# Supplementary note: side-chain changes in a 63-residue minibinder against a DUF4325 domain-containing protein

## The target surface and the starting design

The binder covers a mostly helical surface of a bacterial DUF4325 domain-containing protein. One part of this surface is polar and small-featured: Gln50, Ser51 and His54, with Thr49 in the adjoining loop and Lys17 nearby. The other is a helical stretch that mixes greasy and charged residues: Lys83, Ile84, Glu86, Ile87, Val88, Asp90, Tyr91 and Glu94. No laboratory measurements lie behind this note; structures and binding effects alike are computed predictions.

Target sequence: MKEMKLFSLTTSFAENKDLARDLRINEIAPALKNGKDVILDFEGVQAVTQSFIHALLSGLFREQGAVVLDKIKFKNCNENVKKIIEIVVDYMQESIS

Starting binder sequence: SNLKGFTKEDLIEIAKELIEYGEENGLDIEKLKEEFKELLKNDATPEELYKFVRKLMKEIFEQ

Computed backbone of the complex, before any changes:
Amino acid sequence: MKEMKLFSLTTSFAENKDLARDLRINEIAPALKNGKDVILDFEGVQAVTQSFIHALLSGLFREQGAVVLDKIKFKNCNENVKKIIEIVVDYMQESIS
Amino acid sequence: SNLKGFTKEDLIEIAKELIEYGEENGLDIEKLKEEFKELLKNDATPEELYKFVRKLMKEIFEQ
């Protein structure tokens, strides 16, 4: 299991898509390839942009399919963060069909 | 046709952020901005706004 506390990297506003892409490539995807679940902990994060969430998750669903949702867990999301994650994930799921 | 709990106001704010992102990154989204203005002028339903948001995401993220 790989746990990532995003606040330490993003602070309260997670908007940096280059950071998100680096996290995806260097931390999330390798952990999934090793058969580990990934916990993304949003404690302290007040807002995220769609571009941040897209960059964080882009390609994972295409490479590993919808089963990725069972391997990636989103913890401590406020209501706004949760809505953004949901709409981006819905977009990505429909794009792989 | 499920809206998954998004209000009209949620979808408007999401679309504004996507448009701002496209503008900041120099993407050619002027037609999409015009379409958004027409949707607001015509008091678009949440379903219509949801479809528009997905169109924005496609144009912005699939380039």

In the starting model, the binder uses a loop and two of its helices. In the loop, Lys4 forms a salt bridge with target Asp90, and Phe6 rests against target Lys83, Glu86 and Ile87. On helix 1, Asp10 pairs with target Lys83, while Ile14, Glu17, Leu18 and Tyr21 line the side facing target Gln50 and its neighbors. On helix 3, Tyr50, Val53 and Met57 gather around target Ile87, Arg54 reaches target Glu94, Phe61 lies over target Gln50, Ser51 and His54, and Glu62 hydrogen-bonds to target Tyr91.

Each trial below is compared with the reference, meaning the best design so far. A change that scores above the reference is carried forward; any other is dropped.

## Trial 1: R54W

The first change replaces Arg54, on binder helix 3, with tryptophan. R54W is predicted to be deleterious, and the starting design remains the reference. The arginine forms a salt bridge with target Glu94 and lies against the same residue. The model does not place the tryptophan with confidence, so its new contacts cannot be described. What can be said is that tryptophan has no positive charge to offer Glu94, and losing that pairing may account for part of the drop.

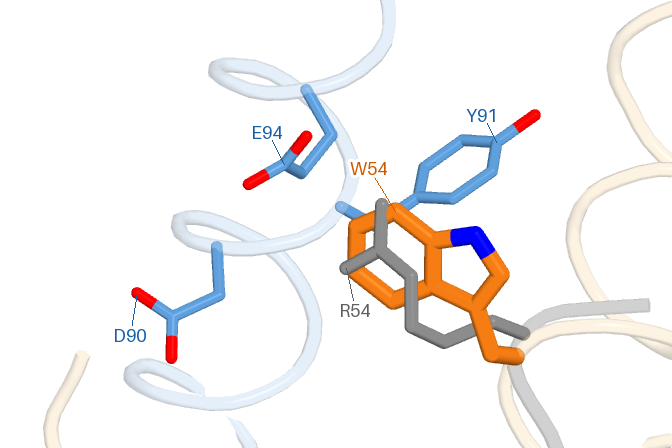
R54W, with the old side chain in gray, the new one in orange and target residues Asp90, Tyr91 and Glu94 in blue. Throughout, dashed lines are the polar contacts of just the one model drawn; the description keeps to bonds found in a majority of the models.

## Trial 2: R54M

The same binder position now receives methionine in place of arginine. R54M is predicted to boost binding by a large margin, and it becomes the reference. The salt bridge with target Glu94 disappears here too, yet Met54 settles against target Ile87, Asp90 and Tyr91. A plausible reading is that an uncharged, greasy side chain suits the neighborhood of Ile87 and Tyr91 better than a charged one. The tryptophan result shows that being greasy is not enough by itself; size may also matter.

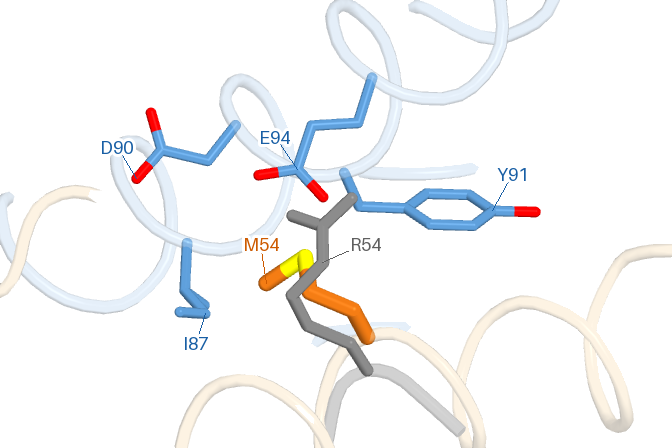
R54M, shown with target residues Ile87, Asp90, Tyr91 and Glu94.

## Trial 3: E62A

Near the end of helix 3, Glu62 is cut back to alanine in the design that carries Met54. E62A is predicted to be neutral, so the reference stays as it was. Glu62 hydrogen-bonds to target Tyr91 and Ser95 in this model, whereas Ala62 keeps no lasting contact with the target. Two hydrogen bonds vanish with almost no predicted cost. Such bonds may be worth little here, perhaps because a charged side chain must give up water to form them.

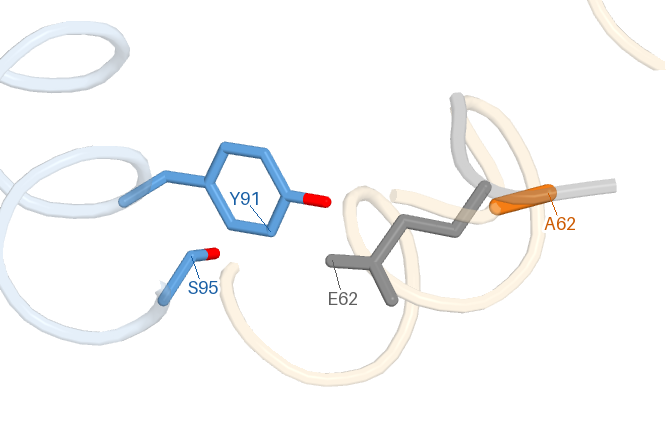
E62A, shown with target residues Tyr91 and Ser95.

## Trial 4: M57T

Met57, in the middle of the helix 3 contact surface, becomes threonine. Predicted affinity decreases sharply with M57T, and the change is dropped. The methionine touches target Ile87, Val88 and Tyr91, three residues with largely nonpolar surfaces. Threonine's placement in the model is too uncertain to read. It is shorter and more polar than methionine, so it probably fills this greasy site poorly.

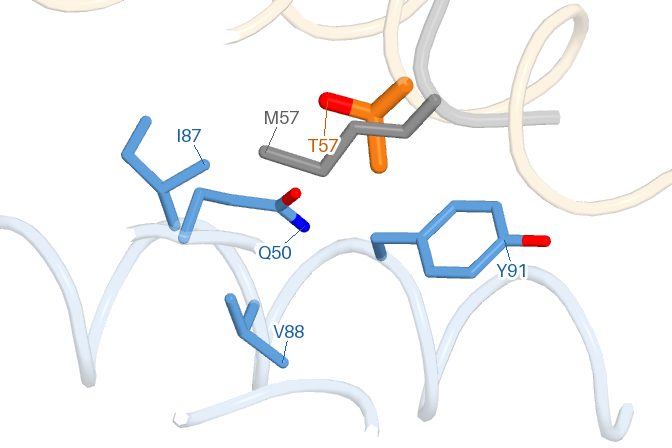
M57T, shown with target residues Gln50, Ile87, Val88 and Tyr91.

## Trial 5: Y50F

Tyr50, at the start of the helix 3 contact surface, becomes phenylalanine, which amounts to removing one hydroxyl group. Y50F is expected to hurt binding badly, and the reference is unchanged. The tyrosine lies against target Ile87 and hydrogen-bonds to target Asp90. The pose of Phe50 is not reliable enough to compare contact by contact, but phenylalanine cannot make that side-chain hydrogen bond. Its loss is a likely contributor to the large drop.

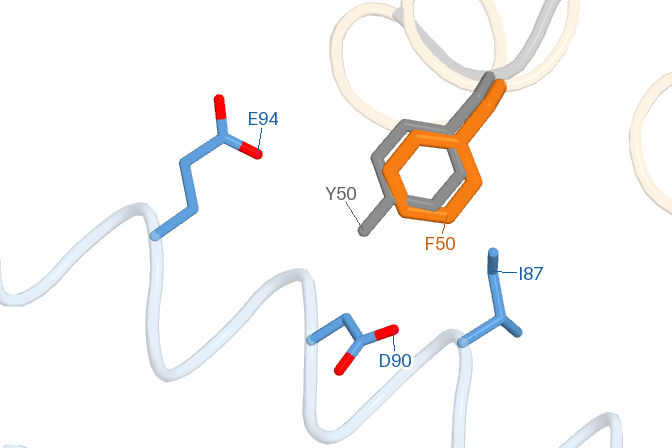
Y50F, shown with target residues Ile87, Asp90 and Glu94.

## Trial 6: M54Q

Position 54 comes up again, this time with glutamine replacing the methionine carried in the reference. M54Q scores below the reference, and Met54 is kept. Methionine touches target Ile87, Asp90 and Tyr91; glutamine keeps only Tyr91. The two side chains are similar in length but differ in polarity, which makes polarity the likely reason that glutamine does less well beside Ile87.

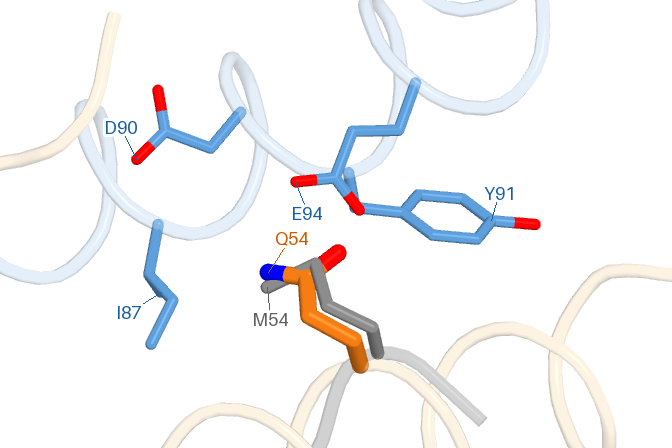
M54Q, shown with target residues Ile87, Asp90, Tyr91 and Glu94.

## Trial 7: K58H

Lys58, one helical turn after Met54, is exchanged for histidine. K58H is predicted to be beneficial, and it joins Met54 in the reference. The contacts offer little explanation: both the lysine and the histidine make only marginal contact with target Tyr91. The gain is best taken as a prediction without a clear structural cause.

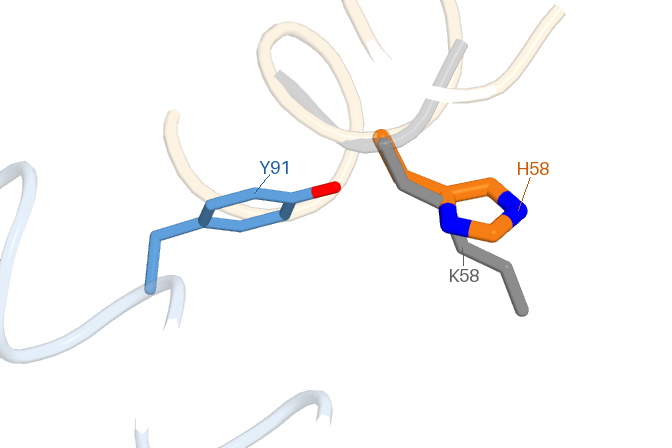
K58H, shown with target residue Tyr91.

## Trial 8: M57I

Isoleucine now takes the place of Met57, in the design carrying Met54 and His58. M57I is predicted to diminish binding strongly, and it is not carried forward. Of the methionine's contacts with target Ile87, Val88 and Tyr91, only the one with Tyr91 survives. His58 gains a hydrogen bond to Tyr91, while Met54 loses its contact with target Glu94. Isoleucine is greasy but shorter than methionine and branched close to the backbone, so it may not reach the same surface.

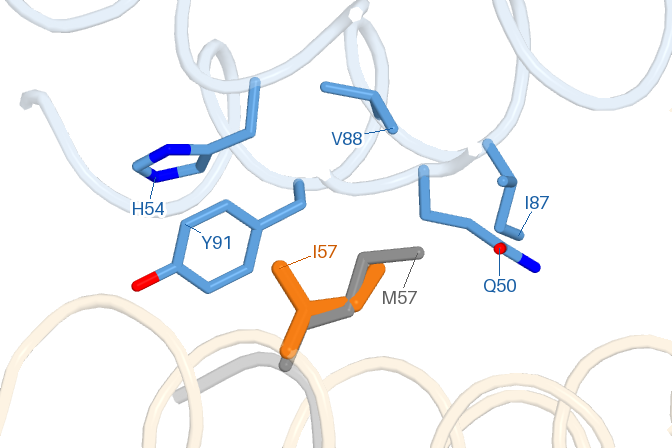
M57I, shown with target residues Gln50, His54, Ile87, Val88 and Tyr91.

## Trial 9: V53L

On helix 3, Val53 is enlarged to leucine. V53L scores below the reference, which therefore stands. Both side chains rest against target Ile87, so the direct contact looks the same. The recorded difference is next door, where Met54 no longer touches target Asp90. The larger leucine may be disturbing its neighbor, though one lost contact is thin evidence for that.

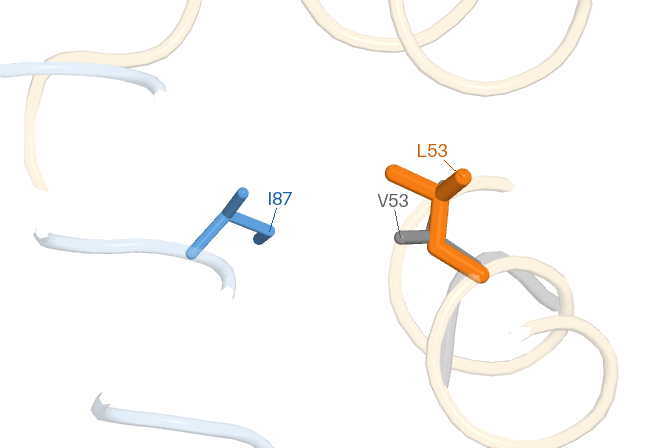
V53L, shown with target residue Ile87.

## Trial 10: M57L

Position 57 is tested with leucine, another greasy side chain. With M57L, predicted affinity decreases, and methionine stays in place. Leucine keeps target Ile87 and Tyr91, gives up Val88 and picks up Gln50. Elsewhere, Phe61 gains contact with Tyr91, and Glu17 loses its hydrogen bond to Gln50. Leucine matches methionine in greasiness but is shorter, which may explain why Val88 is no longer covered.

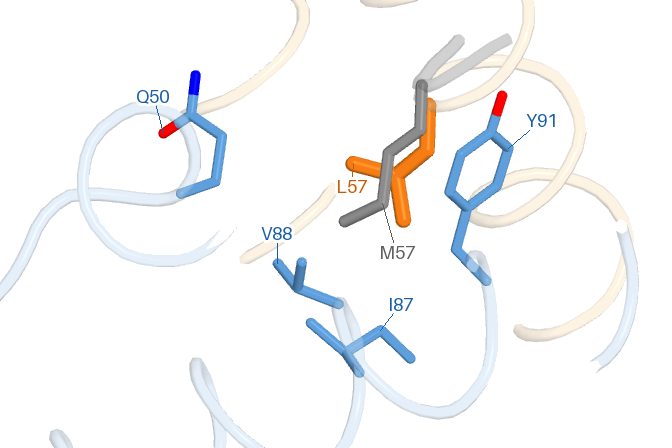
M57L, shown with target residues Gln50, Ile87, Val88 and Tyr91.

## Trial 11: I14L

On helix 1, Ile14 is swapped for leucine, a side chain with the same atoms arranged differently. I14L is expected to help, and the reference now carries Met54, His58 and Leu14. Isoleucine touches target Ile84 and Ile87. Leucine keeps Ile87, gives up Ile84 and lies against Gln50, while the backbone of residue 14 forms a hydrogen bond to Gln50. Farther away, Lys4 regains its salt bridge with target Asp90, whereas Met54 loses contact with Asp90 and Phe61 with Gln50. Since size and polarity hardly change, side-chain shape is the likeliest source of the gain.

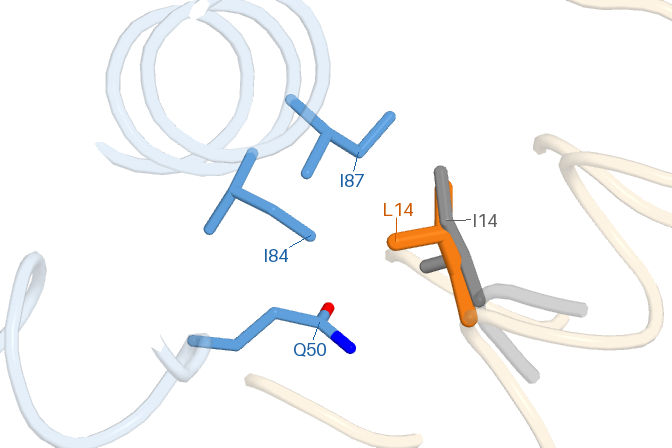
I14L, shown with target residues Gln50, Ile84 and Ile87.

## Trial 12: M57F

Phenylalanine, larger and aromatic, is placed at position 57. M57F is predicted to be deleterious, and the reference does not move. This is not for want of contacts: Phe57 keeps target Ile87, Val88 and Tyr91 and adds Gln50 and His54. His58, however, loses its contact with Tyr91. The contacts do not explain the result well; the bulk and stiffness of the ring may carry a cost that a contact list does not show.

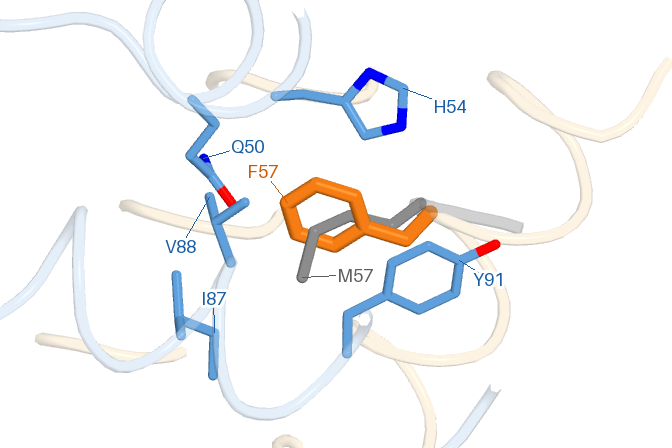
M57F, shown with target residues Gln50, His54, Ile87, Val88 and Tyr91.

## Trial 13: F61Y

Phe61, toward the end of helix 3, gains a hydroxyl group by becoming tyrosine. F61Y scores below the reference, and phenylalanine is retained. The tyrosine forms a new hydrogen bond to target Gln50 and touches Gln50, His54 and Tyr91, but it leaves Ser51. Other contacts also go: the salt bridge from Lys4 to target Asp90, the backbone hydrogen bond from Leu14 to Gln50, and His58 against Tyr91. The added polar group may cost more than its one new bond returns.

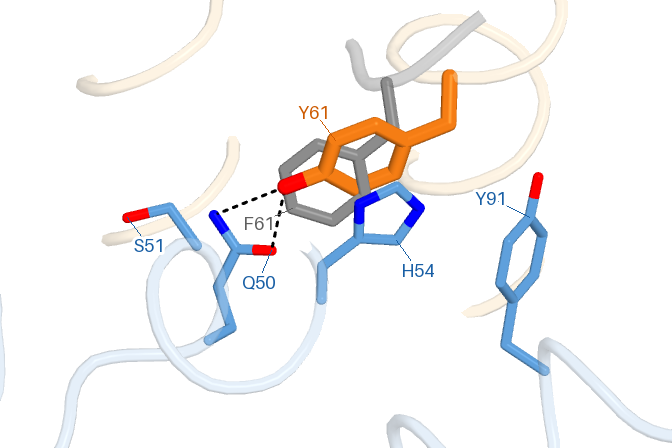
F61Y, shown with target residues Gln50, Ser51, His54 and Tyr91.

## Trial 14: Y21E

Tyr21, on helix 1, is replaced by glutamate. Y21E is predicted to boost binding, and it enters the reference alongside Met54, His58 and Leu14. The tyrosine lies against target Lys17 and Ser51. The glutamate side chain instead hydrogen-bonds to the backbone of target Gln50 and Ser51, and to the Ser51 side chain as well. Phe61 gains contact with Gln50 and Tyr91, while Glu17 loses its contacts with Thr49 and Gln50. A polar, charged side chain appears to suit this hydrogen-bonding patch better than an aromatic ring.

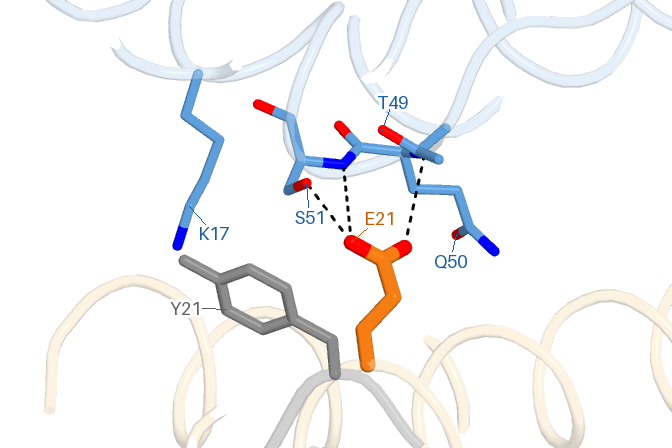
Y21E, shown with target residues Lys17, Thr49, Gln50 and Ser51.

## Trial 15: L18F

Leu18, one turn before Glu21 on helix 1, is enlarged to phenylalanine. L18F is expected to hurt binding by a wide margin, so leucine remains. Both side chains touch target Gln50, and phenylalanine adds Ile87. Against that, Leu14 loses its backbone hydrogen bond to Gln50, and Phe61 loses Ser51. The larger ring may push its surroundings out of place, although these few losses seem small beside the size of the drop.

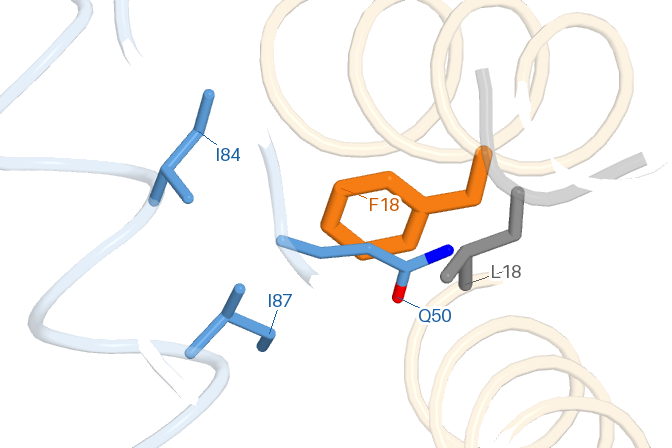
L18F, shown with target residues Gln50, Ile84 and Ile87.

## Trial 16: L18K

The same position receives lysine, long and positively charged. L18K is predicted to diminish binding severely, and Leu18 is kept. Lysine still touches target Gln50 and adds a hydrogen bond to Ser51, but Glu21 loses its hydrogen bonds to the backbone of both Gln50 and Ser51. With opposite charges one turn apart, Lys18 may draw Glu21 away from the target.

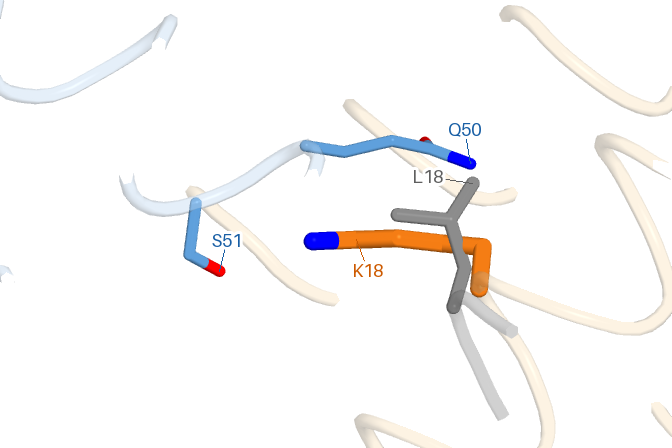
L18K, shown with target residues Gln50 and Ser51.

## The best design

The best design overall is the one reached with Y21E. It differs from the start by R54M + K58H + I14L + Y21E, and its predicted affinity is far above that of the starting design.

Final binder sequence: SNLKGFTKEDLIELAKELIEEGEENGLDIEKLKEEFKELLKNDATPEELYKFVMKLMHEIFEQ

Its interface is modelled with confidence. Lys4 now forms its salt bridge with target Glu94 rather than Asp90, while Tyr50 hydrogen-bonds to both of those acidic residues. Phe6 and Asp10 hold their original places around target Lys83.

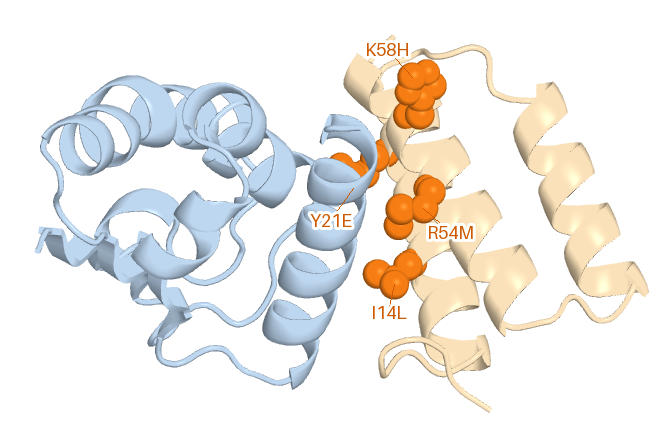
The whole final complex, with the target in pale blue, the binder in pale orange and the side chains that differ from the start as orange spheres.

## What this target wants from a binder

The predictions favor a greasy center on helix 3, facing target Ile87, Val88 and Tyr91. Position 57 is the most thoroughly tested: threonine, isoleucine, leucine and phenylalanine all score below methionine, with threonine and isoleucine faring worst. A long, flexible, unbranched greasy side chain is the safest choice there. Position 54 also favors methionine, over arginine, tryptophan and glutamine, so neither charge, great bulk nor polarity is advisable. Valine is preferred to leucine at position 53.

Around this center, a few polar groups appear to matter. Tyr50 should keep its hydroxyl, which can reach target Asp90 and Glu94. Glu21 suits the patch formed by target Gln50 and Ser51, where it can bond to the backbone. Yet polar contacts are not valuable everywhere: removing Glu62 changes almost nothing, and adding a hydroxyl to Phe61 is predicted to hurt.

On helix 1, leucine is favored at both position 14 and position 18. Position 18 looks especially strict, since both a larger ring and a positive charge are predicted to be costly. Histidine is preferred to lysine at position 58, for reasons the contacts leave open. Lys4, Phe6 and Asp10 make sensible contacts in the model but were never varied, so their importance remains untested.

The broader lesson is that counting contacts is not enough. M57F, F61Y and L18F each gain contacts with the target and still score below the reference. The predictions favor side chains that fit their site without disturbing their neighbors.